# A nanobody against a Streptomyces DUF6415 protein

The binder covers a largely helical, glutamate-rich surface and a neighboring loop on its target, a DUF6415 family natural product biosynthesis protein from Streptomyces. All structures and outcomes here come from computational prediction, and none has been tested experimentally.

Target sequence: MDRPPAATLDLVQRVSIDAVTISETISQALSMGVTPLDLDALVELDEELREHIALLLPEACETARHLAPADADVHRLRTRLSGIDQEARLPLPRVVFLAHVQVQLLARDCQWLLARHTAEGGR

Starting nanobody sequence: QVQLQESGGGLVQAGGSLRLTCALSERSLNNYAMGWFRQPPGKEREFVASLSMTGAYPHYTDSVKGRFTISRDNAENTLYLQMNSLKTEDTAVYYCAASRRPRRMREEDVDYWGQGTQVTVSS

Predicted structure:
């Protein structure tokens, strides 16, 4: 008898992290300095990176909540997580050069978040 | 594994409305980008609408913009397509689709297909 699907709050609220797909998006975004993109391509990549950050960021924030709050390293971690959240809320500029810069910044944040996820063994 | 079941198709007069429903089993729809494709009689299957994994980014083919609305209900684990101002050109088998990639859906990204529901728009 196979395990039946579980319809619990934990399963409904949890999202699987596909590290391979996220890494491919990051690689595409960080490599585009030698492969110029138009604005439509940057919009699509921006949406994909923000979706990835939306998947990774809550897990990273929850992990940070369980650390000793008085530690200066924990304070710096939480400050960086807040900065990533704020950046991901900014609209994509509609000028190709500025959009390109923003996509690269999102990719760096996504890369950092993915590295933390991988180091923590994924939940 | 993931099973997609469409319903809500049928016969409707031009100018009318239908709402298609796609119920997911076994897994939360929060784990997928979701979409609708359609296959008109004698034609290849074509993209209609998609909704990104978080629900933040809807996309529509040009011919349905302003008439169709994609949405989801996470609590009911259900995807919807509200089709208004139907035209005879909308006659097709409509397929629900799910993808593990959280981006604008392309047919090559689809991991799971429903069996399809017939929509027929009479003049």
């Amino acid at each position: 008898m196979d395990r039946p699907p579980a319809a619990t709050l934990d399963l409904v609220q949890r999202v699987s992290i596909d590290a391979v797909t996220i890494s491919e998006t990051i690689s595409q975004a960080l490599s585009m300095g030698v492969t110029p993109l138009d604005l439509d391509a940057l919009v699509e990549l921006d949406e994909e990176l923000r979706e990835h950050i939306a998947l990774l960021l809550p897990e990273a924030c929850e992990t940070a909540r369980h650390l000793a709050p008085a530690d200066a390293d924990v304070h710096r971690l939480r400050t960086r997580l807040s900065g990533i959240d704020q950046e991901a809320r900014l609209p994509l500029p509609r000028v190709v050069f500025l959009a390109h810069v923003q996509v690269q910044l999102l990719a760096r944040d996504c890369q950092w978040l993915l590295a933390r996820h991988t180091a923590e063994g994924g939940r | 594994q993931v099973q997609l079941q469409e319903s809500g198709g049928g016969l409707v007069q031009a100018g009318g409305s239908l709402r298609l429903t796609c119920a997911l089993s076994e897994r939360s729809l929060n784990n997928y980008a979701m979409g609708w494709f359609r296959q008109p009689p004698g034609k290849e299957r074509e993209f209609v609408a998609s909704l990104s994994m978080t629900g933040a980014y809807p996309h529509y083919t040009d011919s349905v913009k302003g008439r169709f609305t994609i949405s989801r209900d996470n609590a009911e684990n259900t995807l919807y397509l509200q089709m208004n101002s139907l035209k005879t050109e909308d006659t097709a088998v409509y397929y629900c689709a799910a993808s593990r990639r959280p981006r604008r859906m392309r047919e090559e990204d689809v991991d799971y297909w429903g069996q399809g529901t017939q929509v027929t728009v009479s003049s």

Residues are numbered sequentially along each chain, without an antibody numbering scheme. Every change is in one of the nanobody's binding loops, CDR1, CDR2 or CDR3. Each variant is built on and compared with the reference, the best design up to that point.

## 1. Ser52→Asn/Arg103→His

In CDR2, Ser52 hydrogen-bonds to and lies against the target's Glu51, while Arg103 in CDR3 rests on the target's Glu48. The pair of changes is predicted to destabilize the complex severely, and no reliable binding mode emerges. Asparagine may crowd Glu51, and histidine gives up reach and positive charge beside an acid, but this variant cannot separate the effects.

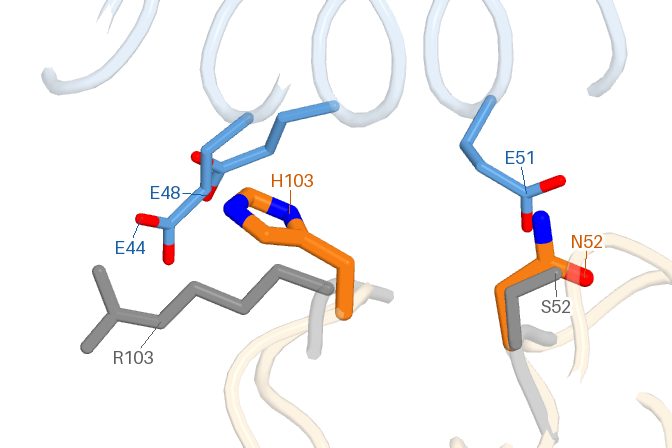
Ser52→Asn/Arg103→His on the reference pose, with old side chains in gray, new ones in orange and target Glu44, Glu48 and Glu51 in blue. Only one of the repeated predictions is pictured each time, with dashes for its possible hydrogen bonds; some don't hold up in repeat predictions, and the text doesn't count them.

## 2. Asn30→Lys

Asn30 in CDR1 only grazes the target's Val15. With lysine here, predicted stability is essentially unchanged. Lys30 finds no lasting partner, which suggests that the original contact contributes little.

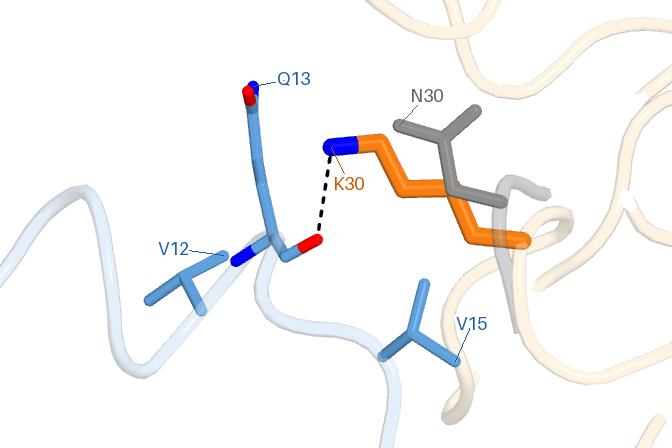
Asn30→Lys near target Val12, Gln13 and Val15.

## 3. Ser28→Thr/Asn31→Ser

Both positions are in CDR1: Ser28 makes no consistent contact, and Asn31 hydrogen-bonds to the backbone of the target's Ser16. The variant is predicted to be about as stable as the reference. Thr28 brushes the target's Arg14, and Ser31 keeps the bond to Ser16, so a hydroxyl can apparently stand in for the amide.

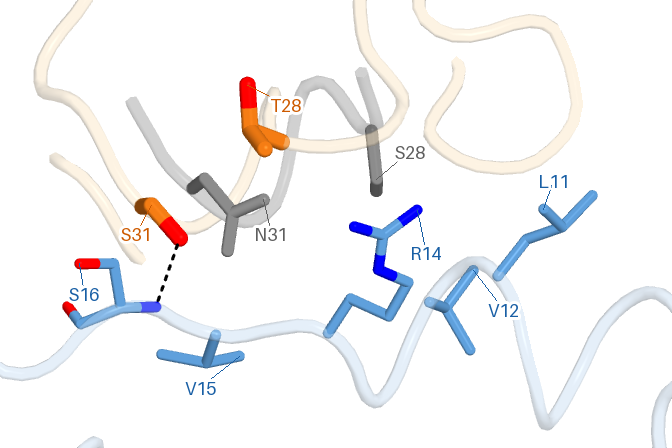
Ser28→Thr/Asn31→Ser beside target Arg14, Val15 and Ser16.

## 4. Ser52→Tyr/Tyr57→Glu

Ser52 bonds to the target's Glu51, and Tyr57, also in CDR2, lies across Glu47 and Glu51. Strong destabilization is predicted, with no dependable placement of the nanobody. Either change could be responsible: one puts a large ring where a small residue fits, and the other brings negative charge to an acidic surface.

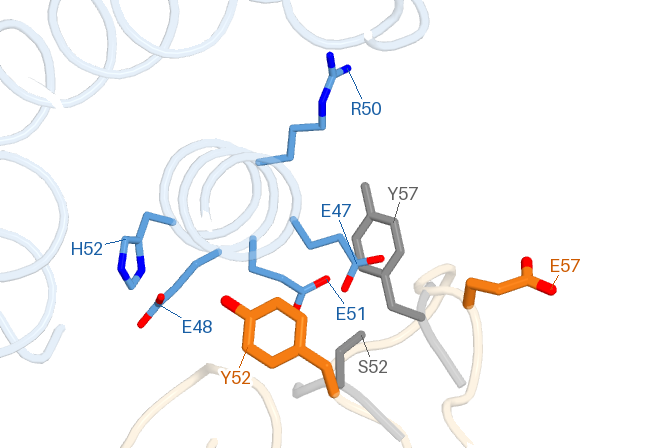
Ser52→Tyr/Tyr57→Glu on the reference pose, near target Glu47, Arg50 and Glu51.

## 5. Asn31→Thr

This change replaces the CDR1 amide that bonds to the target's Ser16 backbone. The predicted effect on the complex is neutral. Thr31 sits against Ser16 without the hydrogen bond, so that bond seems dispensable in this design.

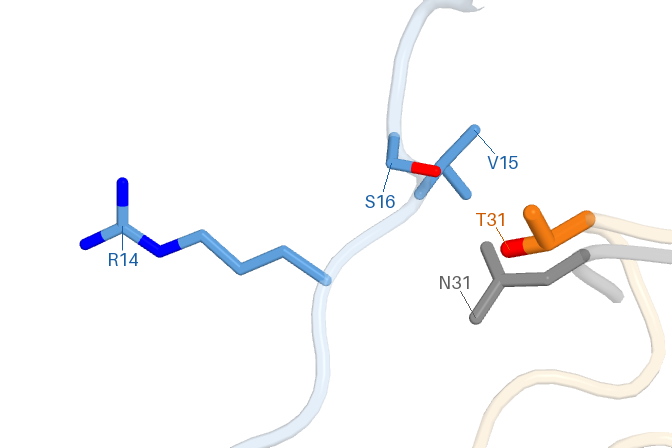
Asn31→Thr with target Arg14, Val15 and Ser16.

## 6. Ser52→Asn

Ser52, with its hydrogen bond to the target's Glu51, is now changed alone. Asparagine is predicted to destabilize the complex sharply, leaving its arrangement uncertain. This change is therefore enough to account for variant 1, and the effect of His103 remains unknown. Asparagine can also donate hydrogen bonds, so the likely problem is size or geometry.

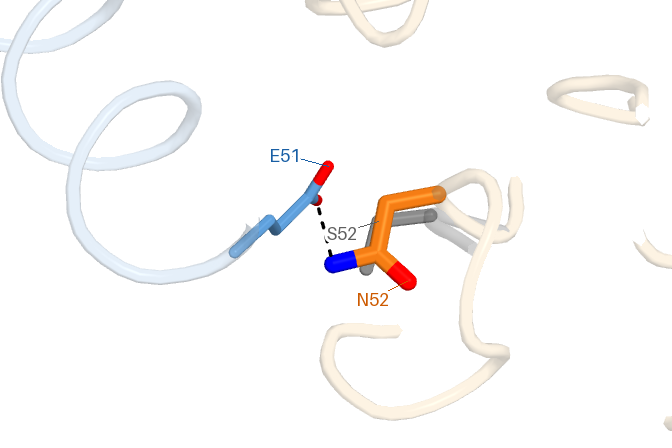
Ser52→Asn next to target Glu51.

## 7. Arg101→Asn

Arg101 in CDR3 leans on the target's Thr21 and forms salt bridges with Glu24 and Glu48. Asparagine is predicted to stabilize the complex, and this variant becomes the reference.

Asn101 gives up those salt bridges and only skims Thr21. The binder's Pro102 trades contact with the target's Glu51 for Asp18 and Thr21, Thr54 reaches the target's Leu55, and Arg106 loses its salt bridge to Glu44. The shorter side chain may let the loops settle more closely, outweighing charge pairs that often contribute little when exposed to water.

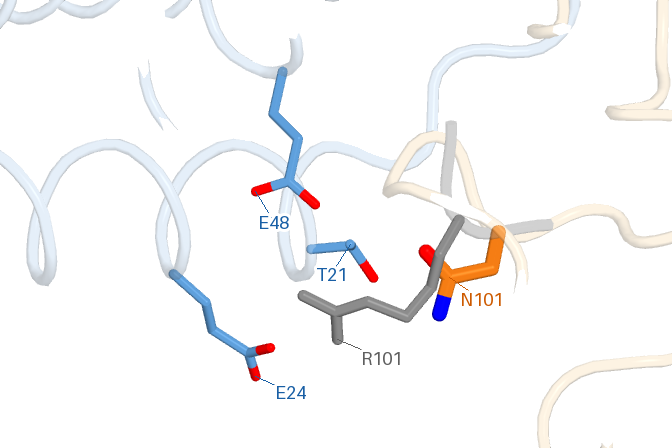
Arg101→Asn near target Thr21, Glu24 and Glu48.

## 8. Tyr57→Arg/Arg104→Lys

Tyr57 now covers the target's Glu47, Arg50 and Glu51. Arg104 in CDR3 lies along Glu44, forms salt bridges with Glu44 and Glu47, and bonds through its backbone to Glu48. Together the changes are predicted to destabilize the complex greatly, and no convincing pose is found. Arg57 could be repelled by Arg50, and lysine may not span the acids as arginine's broad guanidinium group does, but neither effect is isolated.

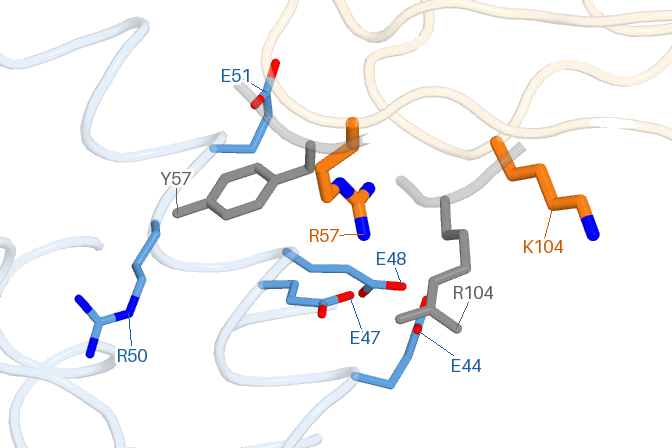
Tyr57→Arg/Arg104→Lys among target Glu44, Glu47, Glu48, Arg50 and Glu51.

## 9. Asn31→Gln/Met53→Ile

Asn31 bonds to the target's Ser16 backbone. Met53 in CDR2 touches the target's Leu55 and bonds through its own backbone to Glu51. The combination is predicted to stabilize the complex, and both changes are carried forward.

Ile53 keeps methionine's contacts and adds the target's Val15, while Gln31 lightly touches Arg14 and Val15. A branched, less flexible side chain plausibly suits the hydrophobic patch of Val15 and Leu55, although the gain cannot be assigned to either change alone.

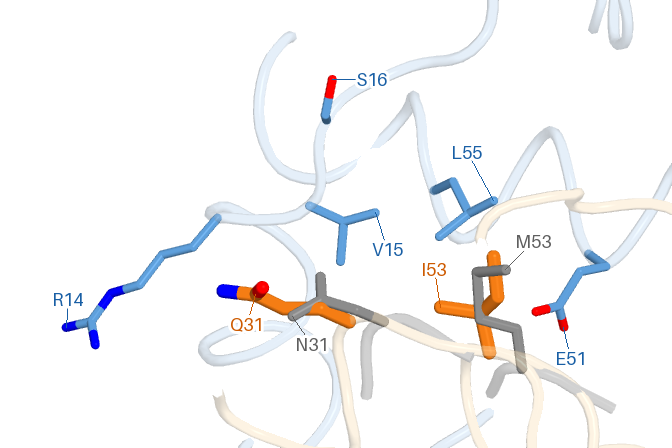
Asn31→Gln/Met53→Ile with target Arg14, Val15, Ser16, Glu51 and Leu55.

## 10. Ala56→Ile

Ala56 in CDR2 has no regular contact with the target. The larger side chain is predicted to stabilize the complex, so Ile56 joins the reference. It makes only glancing contact with the target's Ala54, while the binder's His59 loses its hydrogen bond and packing with Glu47. These contacts do not explain the gain.

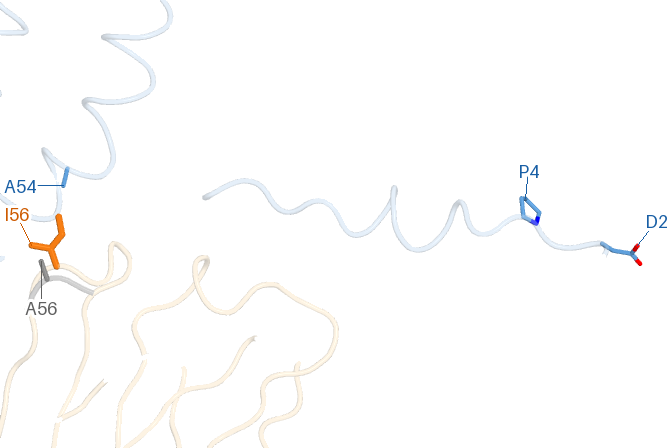
Ala56→Ile near target Asp2, Pro4 and Ala54.

## 11. Leu29→Ile

Leu29 in CDR1 does not engage the target. Exchanging it for its isomer leaves predicted stability about the same. Ile29 also stays clear of the interface, and probably fills a similar role within the nanobody.

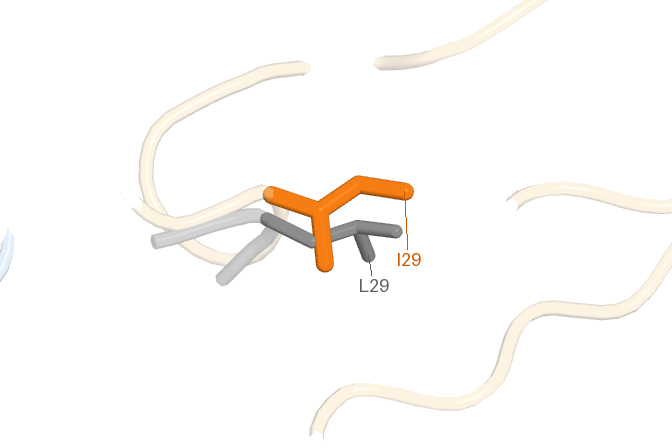
Leu29→Ile, with no target residue close enough to draw.

## 12. Thr54→His

Thr54 in CDR2 hydrogen-bonds to the target's Glu51 through backbone and side chain, and nestles against Glu51, Ala54 and Leu55. Histidine is predicted to be highly destabilizing, and the nanobody no longer has a well-defined position. The ring is probably too large for this spot and unable to reproduce the hydroxyl's bond.

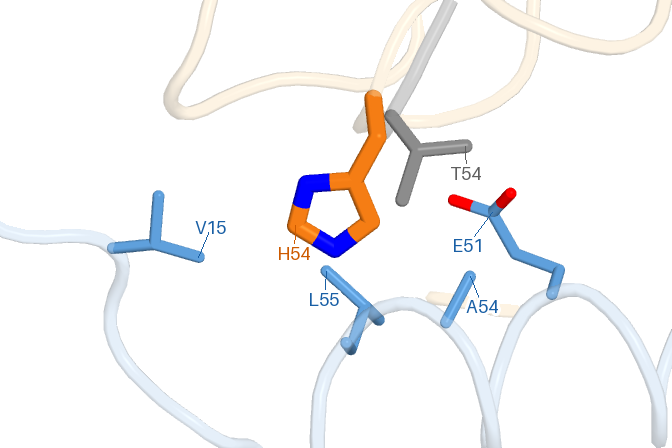
Thr54→His on the reference pose, beside target Val15, Glu51, Ala54 and Leu55.

## 13. Asn30→Tyr

Asn30 still sits at the edge of the interface, just reaching the target's Val15. No appreciable change in stability is predicted for tyrosine, and Asn30 stays. The ring does lie against the target's Arg14 and Val15, but together with the lysine result, this suggests a tolerant position where extra contact earns little.

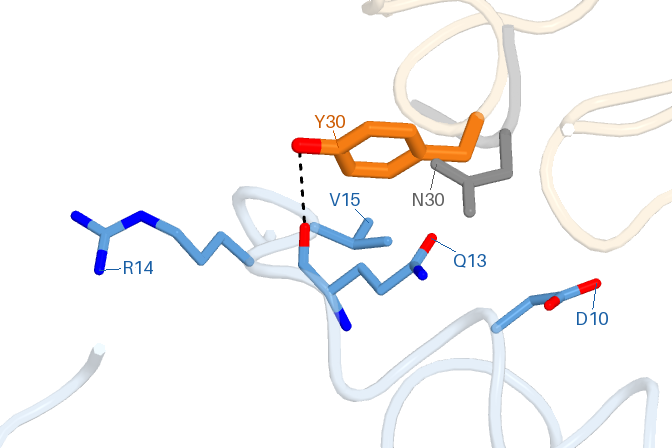
Asn30→Tyr near target Gln13, Arg14 and Val15.

## 14. Pro58→Ser

Pro58 in CDR2 has marginal contact with the target's Glu47. The serine variant is predicted to match the reference in stability. Ser58 loses that contact, so neither it nor proline's rigidity appears essential.

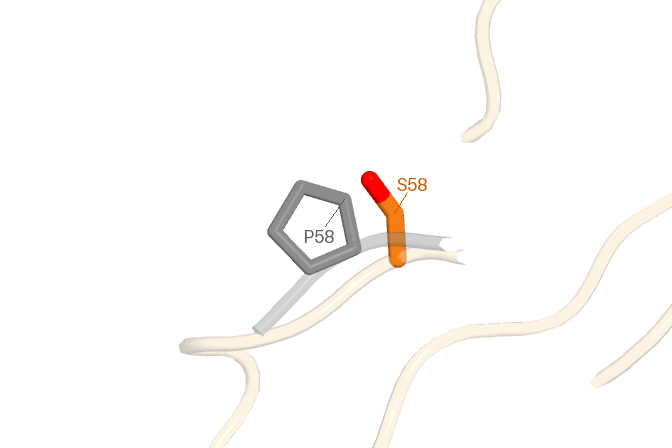
Pro58→Ser, with no target residue near enough to be shown.

## 15. Gln31→Thr

In the current reference, Gln31 rests on the target's Gln13 and hydrogen-bonds to the backbone of Arg14. Threonine is predicted to destabilize the complex, and Gln31 is kept. Thr31 makes no persistent contact, probably because it is too short to reach these partners. The same residue was a neutral replacement for asparagine in variant 5, so its effect seems to depend on what it replaces and on the surrounding design.

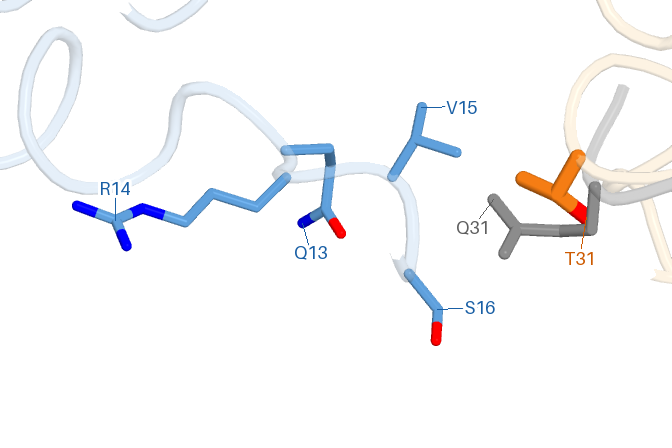
Gln31→Thr beside target Gln13, Arg14, Val15 and Ser16.

## 16. Tyr57→Ile

The ring of Tyr57 spans the target's Glu47, Arg50 and Glu51. A large destabilization is predicted with isoleucine. Ile57 retains Glu47 and Glu51 but misses Arg50. The binder's His59 regains its bond to Glu47, but in CDR3, Arg103 loses contact with the target's Thr25, and Arg104 loses its packing and salt bridge with Glu44. The broad ring may therefore help seat both loops, in keeping with the losses in variants 4 and 8, which also removed it.

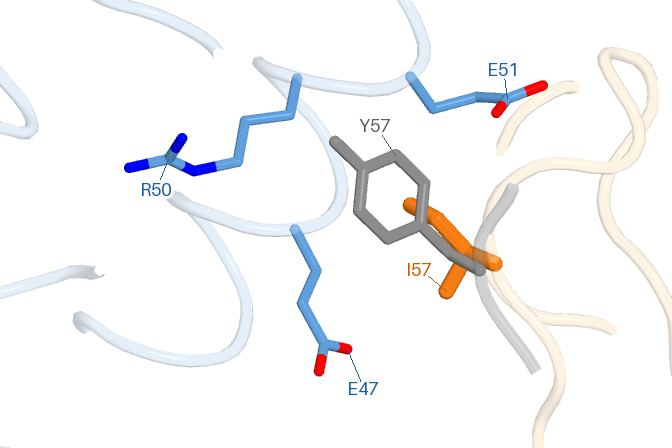
Tyr57→Ile against target Glu47, Arg50 and Glu51.

## 17. Thr54→Tyr

Thr54 bonds to the target's Glu51 and fits against Ala54 and Leu55. This change is predicted to destabilize the complex heavily, leaving no trustworthy pose. Tyrosine keeps a hydroxyl but holds it much farther from the backbone. As with histidine, the likely cause is a ring in a space suited to a small side chain.

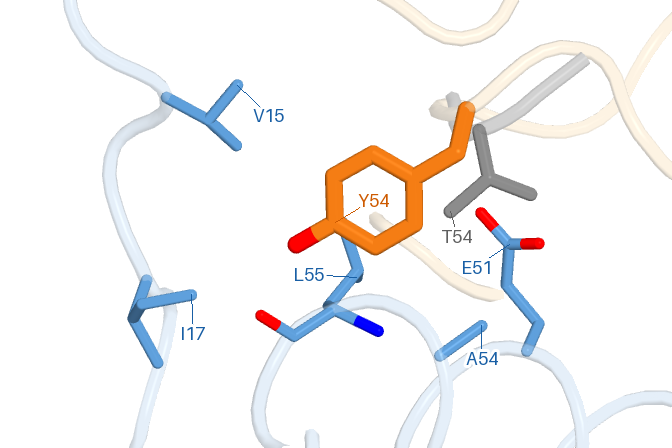
Thr54→Tyr on the reference pose, near target Val15, Glu51, Ala54 and Leu55.

## The final design and what the target favors

The best design overall is variant 10, which carries Asn31→Gln/Met53→Ile/Ala56→Ile/Arg101→Asn. Its complex is predicted to be far more stable than the starting one, and its interface is modelled with confidence.

Final nanobody sequence: QVQLQESGGGLVQAGGSLRLTCALSERSLNQYAMGWFRQPPGKEREFVASLSITGIYPHYTDSVKGRFTISRDNAENTLYLQMNSLKTEDTAVYYCAASRNPRRMREEDVDYWGQGTQVTVSS

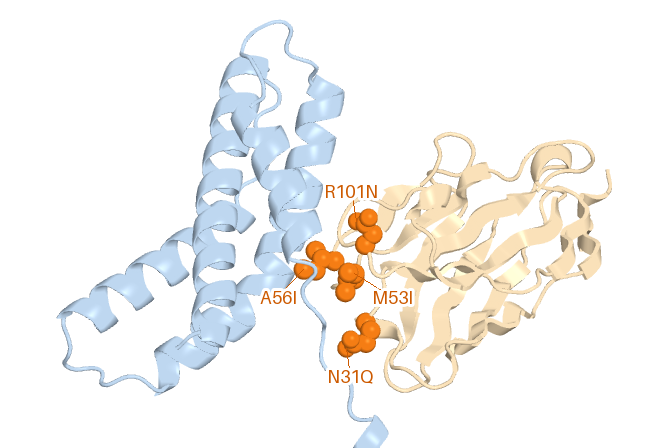
The final complex, with the target in pale blue, the binder in pale orange and side chains that differ from the start as orange spheres.

The predictions favor a close fit of CDR2 around the target's Glu51. That means small hydroxyl side chains at binder positions 52 and 54, backbone hydrogen bonds from 53 and 54, and a hydrophobic residue at 53 against the target's Leu55. Tyrosine is preferred at 57, across Glu47, Arg50 and Glu51. Isoleucine is also favored at 56, for reasons that remain unclear.

In CDR3, the modelled interface uses Pro102 against the target's Asp18, Thr21 and His52. Arg103 pairs with the target's Glu48 and bonds to Thr25 and Gln28, while Arg104 pairs with Glu44 and Glu47. Arginine suits these acids, though neither position was changed alone. Positive charge is not favored everywhere, since the shorter, neutral asparagine does better at 101.

In CDR1, the predictions favor glutamine at 31, long enough to reach the backbone of the target's loop. Positions 28, 29 and 30, like 58 in CDR2, tolerate the changes tried without benefit. The changes to avoid are enlarging Ser52, putting a ring at 54, removing the ring at 57 and shortening Gln31 to threonine.